Substitutions in a nanobody against an Ohtaekwangia response regulator

The starting design was a 123-residue nanobody seated against helices and neighbouring loops of a response regulator receiver domain-containing protein from Ohtaekwangia. Nothing here was made or assayed; structures and binding effects alike were computed.

Target sequence: MVAHSHTVLLVDDEPVFNFITESLLKRVNLVKEVYSVFNGREAMKLLQESFQGLHNIPSHIFLDLNMPIMNGFSFLEEFSKLPRDQKEDIKIIVVSSSENPSDIAKVKSYGVEDYISKPLSPDTLKEILQ

Starting nanobody: QVQLVESGGGLVQAGGSLRLSCAASGRTGSIYAMGWFRQAPGKERESVAAILWDDDFTHYADSVKGRFTISRDNSKNTVYLQMNSLKPEDTAVYYCAALVFLSGGSGSTQTYWGQGTQVTVSS

The predicted pose of the binder on its target:
Amino acid sequence: MVAHSHTVLLVDDEPVFNFITESLLKRVNLVKEVYSVFNGREAMKLLQESFQGLHNIPSHIFLDLNMPIMNGFSFLEEFSKLPRDQKEDIKIIVVSSSENPSDIAKVKSYGVEDYISKPLSPDTLKEILQ
Amino acid sequence: QVQLVESGGGLVQAGGSLRLSCAASGRTGSIYAMGWFRQAPGKERESVAAILWDDDFTHYADSVKGRFTISRDNSKNTVYLQMNSLKPEDTAVYYCAALVFLSGGSGSTQTYWGQGTQVTVSS
């Protein structure tokens, strides 16, 4: 069983959600490091810095769709422009309160297969990270 | 739609204890989680503790683990923060927060904040 191997980037503008999710991730014992940011711009900046060796490269990005400054769809658009060798080992999980079929279809149009409703549970996190 | 009122702050000597309360009112049936954050002068607001509303799961910042305990009383729509072994570094305005599912949406959430209560720990 893999323990402490993943680096996770949480992208959500709700600080209570980030705090709870970070705790759940650390307690399921599958995550080495968690970064939390509040919008897509901060997320892209952290990701670009990780490619430069300034941070661990995230293996997983938990992405909210509705955020100020740079929303989740805008982040997916910018992420889609990255070179394949930089992004192929990064899994994006959209975590959203929205069940709007057009949002789900749009997320899938970027090649993201994991669209999960809030709230997150330890069991769901284990399934995603295994 | 959710109002949060903190109480229980005050002045206490290092090593002492305080218990904060946060009473929620309004449309409380949609609360998912509640928590405590704090902000010292000139610093950013930081997380302290959180509790899921229907799933006794609790979480603490490393700086307060073993000293602070969050708990809830759903019959009173209230969360508590028991703060023991207080240090001058714990001096801050403490804010209650609630993460709430919005009605009419497909699971949209909103964070509501209380007004804050001052905790001052003297040496």

Numbering runs sequentially along each chain, not by an antibody scheme. The binder's CDR2 and framework covered the target's helical residues P15, V16, F19, I20, S23, L24 and R27. CDR3 lay against target V16 and F17 and reached loop residues E14, S97, K118 and P119, while CDR1 touched I20 and P119. Each variant was built on the best design so far, the incumbent, and compared with it.

1. F57T/L99K/S106D replaced binder side chains that rested on target L24 and R27, sat against V16 and F17, and grazed the S97 loop, respectively. The variant was expected to be a much weaker binder. It could not be placed reliably. Putting lysine against a hydrophobic patch was one plausible cause.

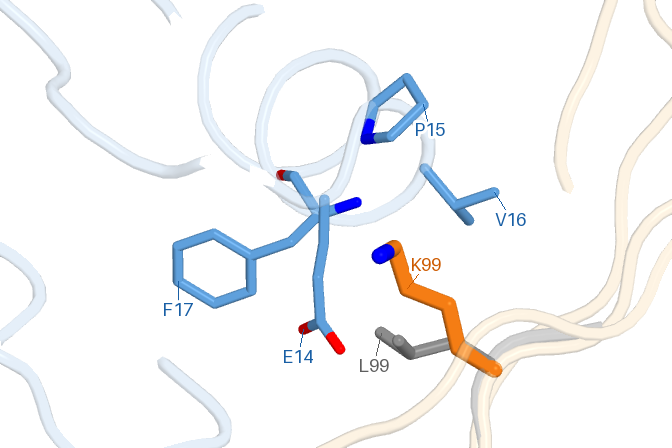
L99K overlaid on the earlier pose near target V16 and F17, with the old side chain gray, the new orange and target residues blue. The close-ups each come from a single predicted structure, whose polar contacts are dashed; the discussion ignores those that don't recur across predictions.

2. In T58L/A97D/F101L, the original threonine had no lasting contact, the alanine brushed target V16, and the phenylalanine lay on target K118 and P119. A much weaker binder was predicted. No dependable pose emerged to apportion the loss.

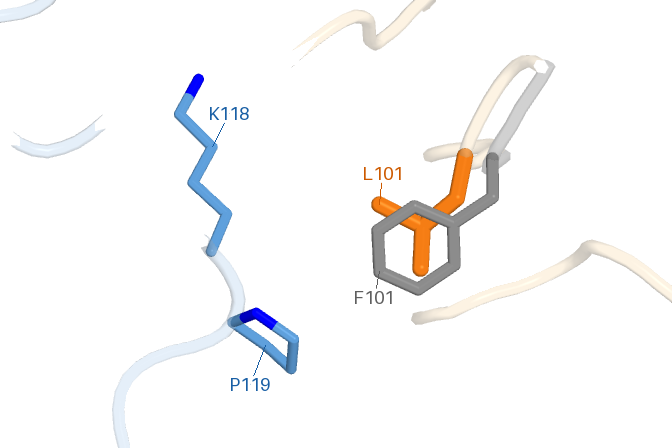
F101L on the earlier pose, beside target K118 and P119.

3. L99R/G107P changed the leucine on target V16 and F17 and a glycine whose backbone hydrogen-bonded to target S97. This pair was expected to bind far more weakly, and its placement was uncertain. Charge at binder position 99 was again a suspect, though proline could also have distorted CDR3.

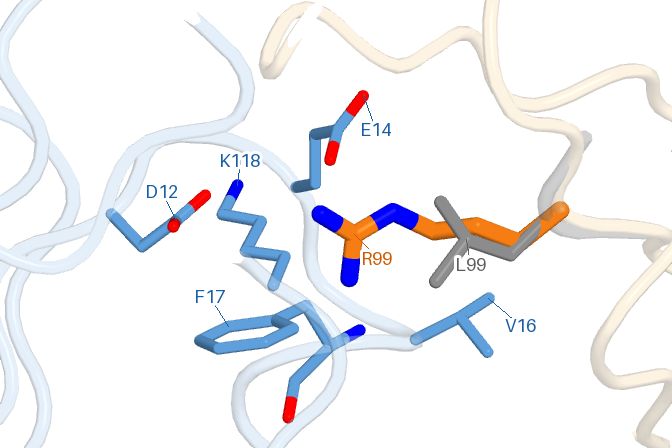
L99R on the earlier pose, near target E14, V16 and F17.

4. Y32F/T109I/T111D altered the tyrosine against target P119, the threonine hydrogen-bonded to target E14, and another threonine skimming E14 and V16. The prediction was a much weaker binder, with no trustworthy pose. The aspartate may have repelled E14, and isoleucine lacked the hydroxyl to bond with it.

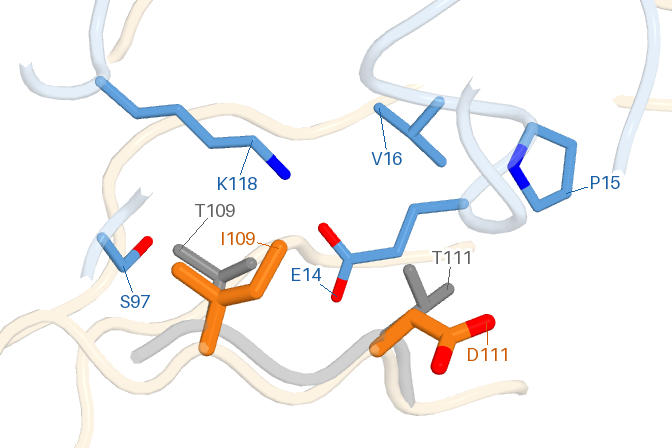
T109I/T111D on the earlier pose, around target E14, V16 and K118.

5. S106G removed a side chain that lightly touched target S97, S98 and E99. Predicted binding was essentially unchanged, and the starting design stayed. The glycine only grazed target S96, suggesting that the serine had contributed little.

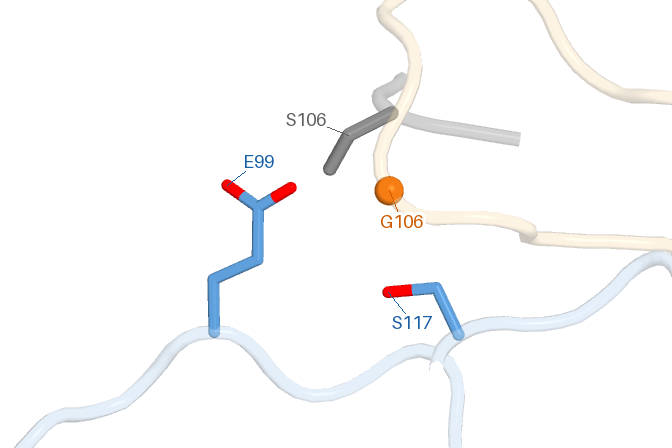
S106G near target E99 and S117, with the old binder overlaid on the new pose.

6. A33Y/G107R enlarged the alanine on target I20 and the glycine bonded to target S97. The variant was expected to bind about equally well and was not kept. The tyrosine covered target V16 and I20, and binder T111 gained a hydrogen bond to target E14, but the S97 bond disappeared. Gains and losses may have cancelled.

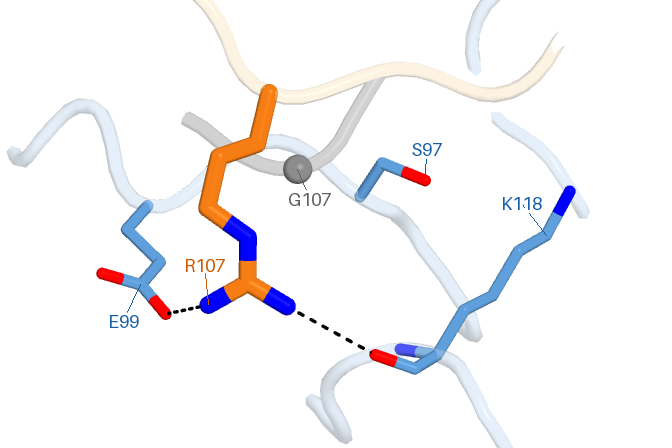
G107R with target S97, E99 and K118.

7. Y32M/H59W exchanged the tyrosine on target P119 and a histidine that lay against target F19 and S23, hydrogen-bonding to the latter. A weaker binder was expected, and no clear pose was found. Tryptophan may have been too bulky for the histidine's site, though the methionine could also have been responsible.

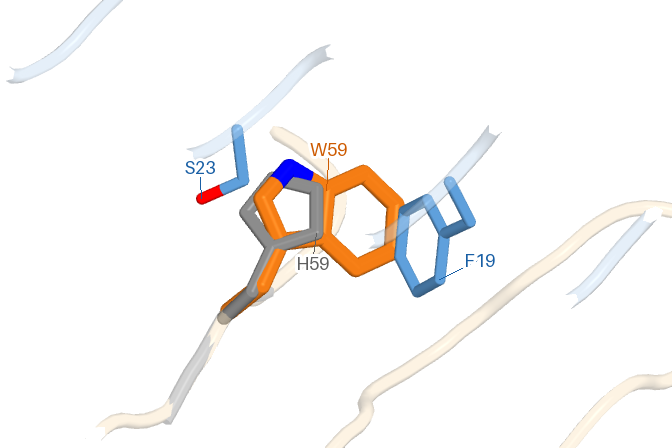
H59W on the earlier pose, beside target F19 and S23.

8. A97D alone changed the alanine that brushed target V16. It was enough to give a weaker predicted binder, without a reliable placement. An aspartate at the base of CDR3 probably paid a price for partial burial, which may explain some of the larger loss in variant 2.

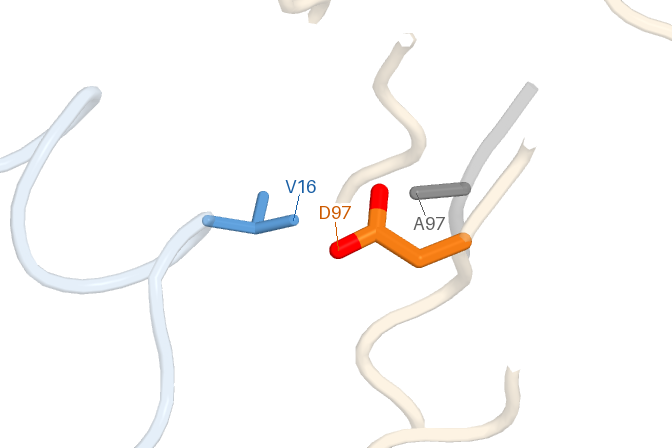
A97D beside target V16.

9. F57G/H59R/G107L replaced the ring on target L24 and R27, the histidine on F19 and S23, and the glycine bonded to S97. Binding was expected to be far weaker. The pose was unresolved, but disturbing both helix and loop contacts could account for the loss.

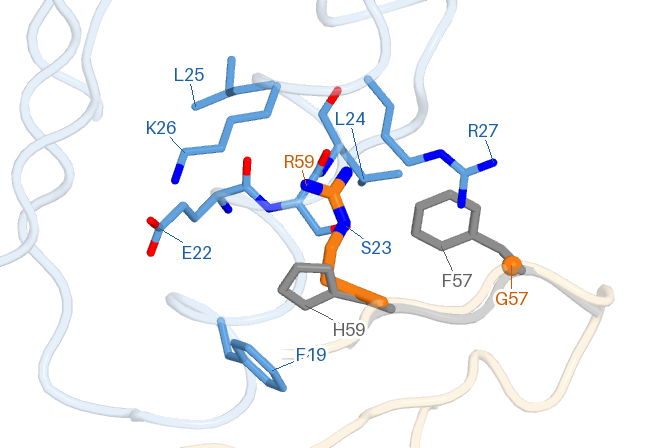
F57G/H59R on the earlier pose, along target F19, S23, L24 and R27.

10. F57S/Q110A shortened that same phenylalanine and a glutamine whose backbone bonded to target E14. This was predicted to be a weaker binder and could not be positioned with confidence. Since alanine could in principle keep a backbone bond, uncompensated loss of the ring seemed the likelier cause.

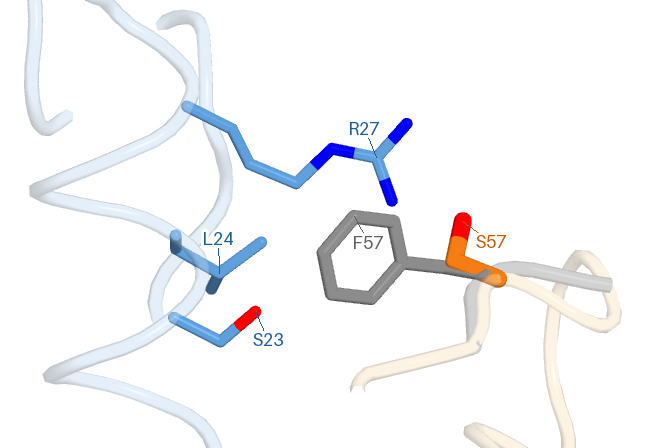
F57S on the earlier pose, near target S23, L24 and R27.

11. L102D/S106G/S108G changed a leucine with no persistent contact and two serines at the edge of the target's S97 loop. Expected binding stayed about level, leaving the incumbent in place. Binder G108 made a backbone hydrogen bond to target S97, and binder T111 bonded to target E14. Added loop flexibility may have offset both.

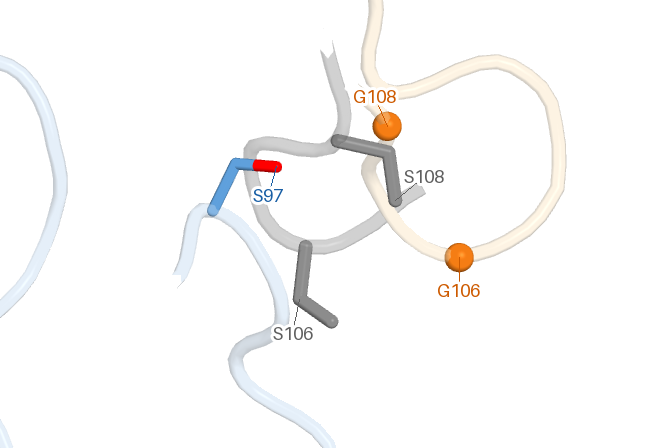
S106G/S108G near target S97, with the old binder overlaid on the new pose.

12. T109S took a methyl group from the threonine hydrogen-bonded to target E14. The result was expected to be a stronger binder and became the incumbent. The serine only brushed target E14, S97 and K118, while binder F101 gained contact with target F17. A smaller residue perhaps let CDR3 settle better, outweighing the lost bond.

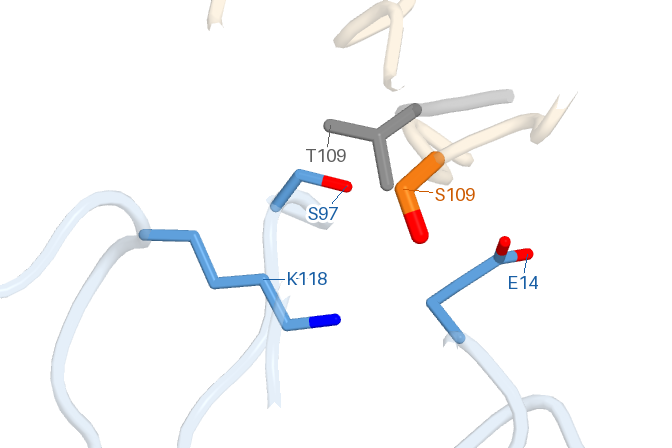
T109S among target E14, S97 and K118.

13. F101I/G105P altered the phenylalanine now on target F17, K118 and P119, and a glycine paired backbone to backbone with target N100. A stronger binder was predicted, and both substitutions were carried forward. The isoleucine kept only K118 and the proline made glancing contacts, but binder G104 gained a main-chain hydrogen bond with target E99. Proline may have stiffened the loop favorably, although neither substitution was tried alone.

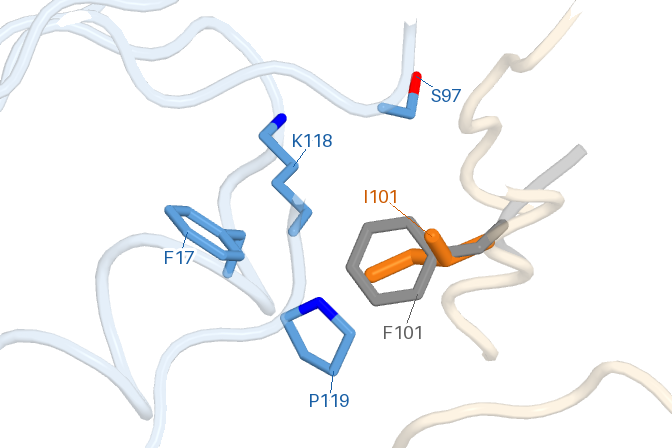
F101I with target F17, K118 and P119.

14. F57Y/G104N/Q110Y changed the ring now spanning target I20, S23, L24 and R27, the glycine bonded to target E99, and a glutamine grazing target E14. The variant was expected to be a weaker binder. Binder Y57 retained only L24 and R27, and the E99 bond was lost. A new hydrogen bond from binder S109 to target K118 apparently did not compensate.

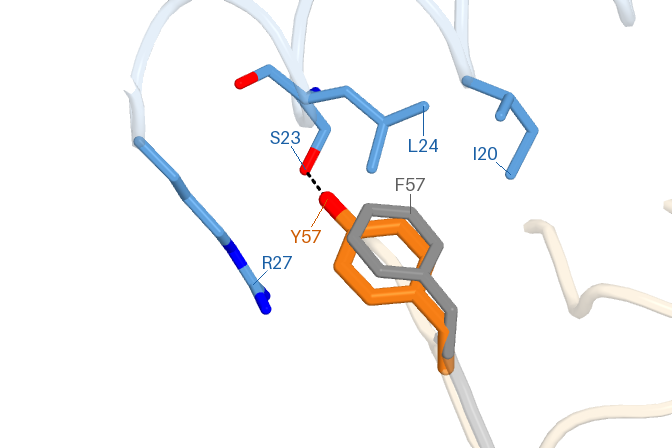
F57Y against target I20, S23, L24 and R27.

15. S103Y/G104L/P105Y replaced a serine bonded to the backbone of target K118, the glycine paired with target E99, and the lightly contacting proline. Predicted binding fell sharply. Binder Y103 merely skimmed target K118 and P119, and the other two lost steady contact. Binder F57 also left target I20, and binder S108 lost a backbone bond to target S97. The loop probably could not accommodate so much bulk.

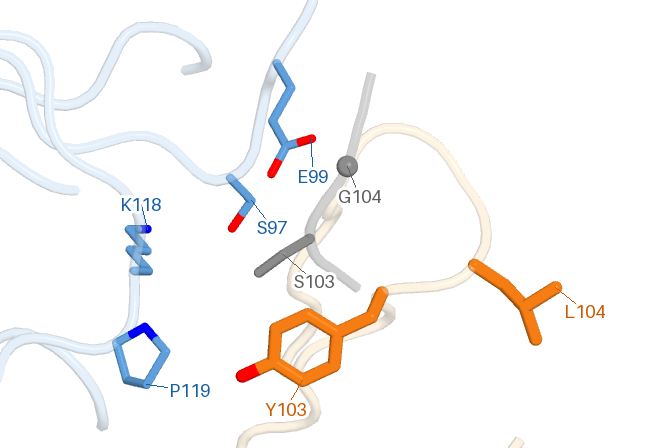
S103Y/G104L near target S97, E99, K118 and P119.

16. T58Y/L99Y/T111M changed a threonine whose backbone bonded to target R27, the leucine on target E14, V16 and F17, and a threonine holding E14 through backbone and side chain. A much weaker binder was expected. The nanobody adopted a different pose without those hydrogen bonds, its Y99 landing on target I20 and P119. The larger side chains likely did not fit the previous arrangement.

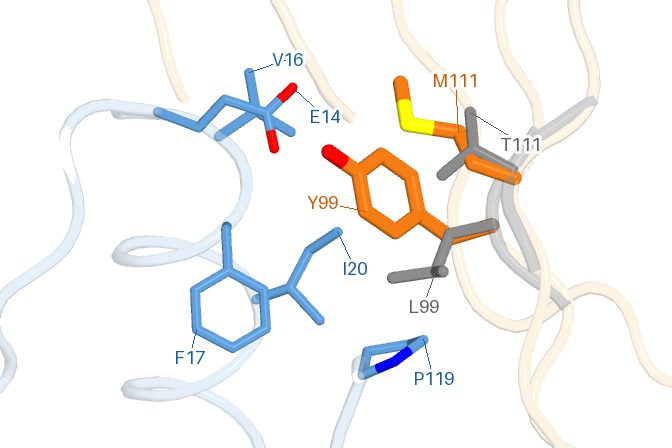
L99Y/T111M near target E14, F17, I20 and P119, with the old binder overlaid on the new pose.

17. F57E/T58A/Q110E replaced the ring on target I20, S23, L24 and R27, the threonine bonded to R27, and the glutamine grazing target E14. This variant was expected to be a stronger binder and was kept. Binder E57 formed a salt bridge with R27, A58 preserved the backbone bond, and E110 remained marginal. Binder H59 gained packing against target I20 and L24 and a hydrogen bond to R27. Charge pairing, with histidine taking over the ring's packing, plausibly supplied what the other replacements at position 57 had lacked.

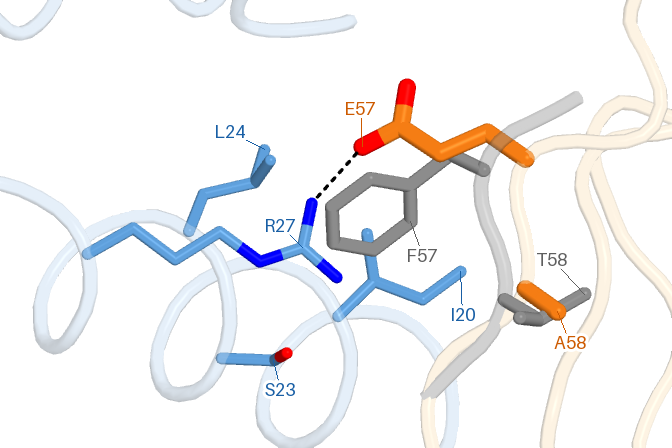
F57E/T58A beside target I20, S23, L24 and R27.

Variant 17 was the best overall. Carrying F57E/T58A/F101I/G105P/T109S/Q110E, it had a confidently modelled interface and was expected to be a much stronger binder than the starting design.

Final nanobody: QVQLVESGGGLVQAGGSLRLSCAASGRTGSIYAMGWFRQAPGKERESVAAILWDDDEAHYADSVKGRFTISRDNSKNTVYLQMNSLKPEDTAVYYCAALVILSGPSGSSETYWGQGTQVTVSS

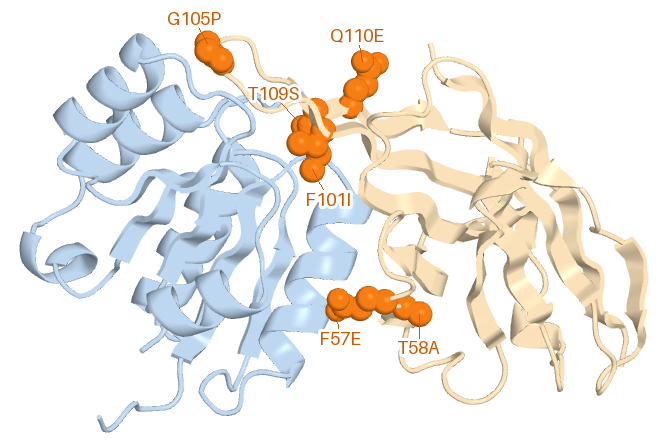
The final complex, with the target pale blue, the binder pale orange and side chains differing from the start as orange spheres.

The predictions favor a hydrophobic centre with polar contacts around it. Binder F37 and W113 covered target P15; binder S47, A50 and L52 covered target F19 and I20; and binder L99 sat on target V16 and F17. At one edge, they favor glutamate at binder position 57 facing target R27, with histidine at 59 both packing and hydrogen-bonding. At the other, they favor binder Y32 and I101 against target P119, T111 bonded to target E14, and compact CDR3 residues (S103, G104, P105 and S108) bonding to the target's loops, largely through backbone atoms. Serine at binder position 109 was the only gain traced to a single substitution.

The predictions disfavor aspartate at binder position 97. Less certainly, because these came in combinations, they disfavor positive charge or tyrosine at 99, bulky residues across 103 to 105, replacing H59 or T111, and removing the ring at 57 without giving target R27 a new partner.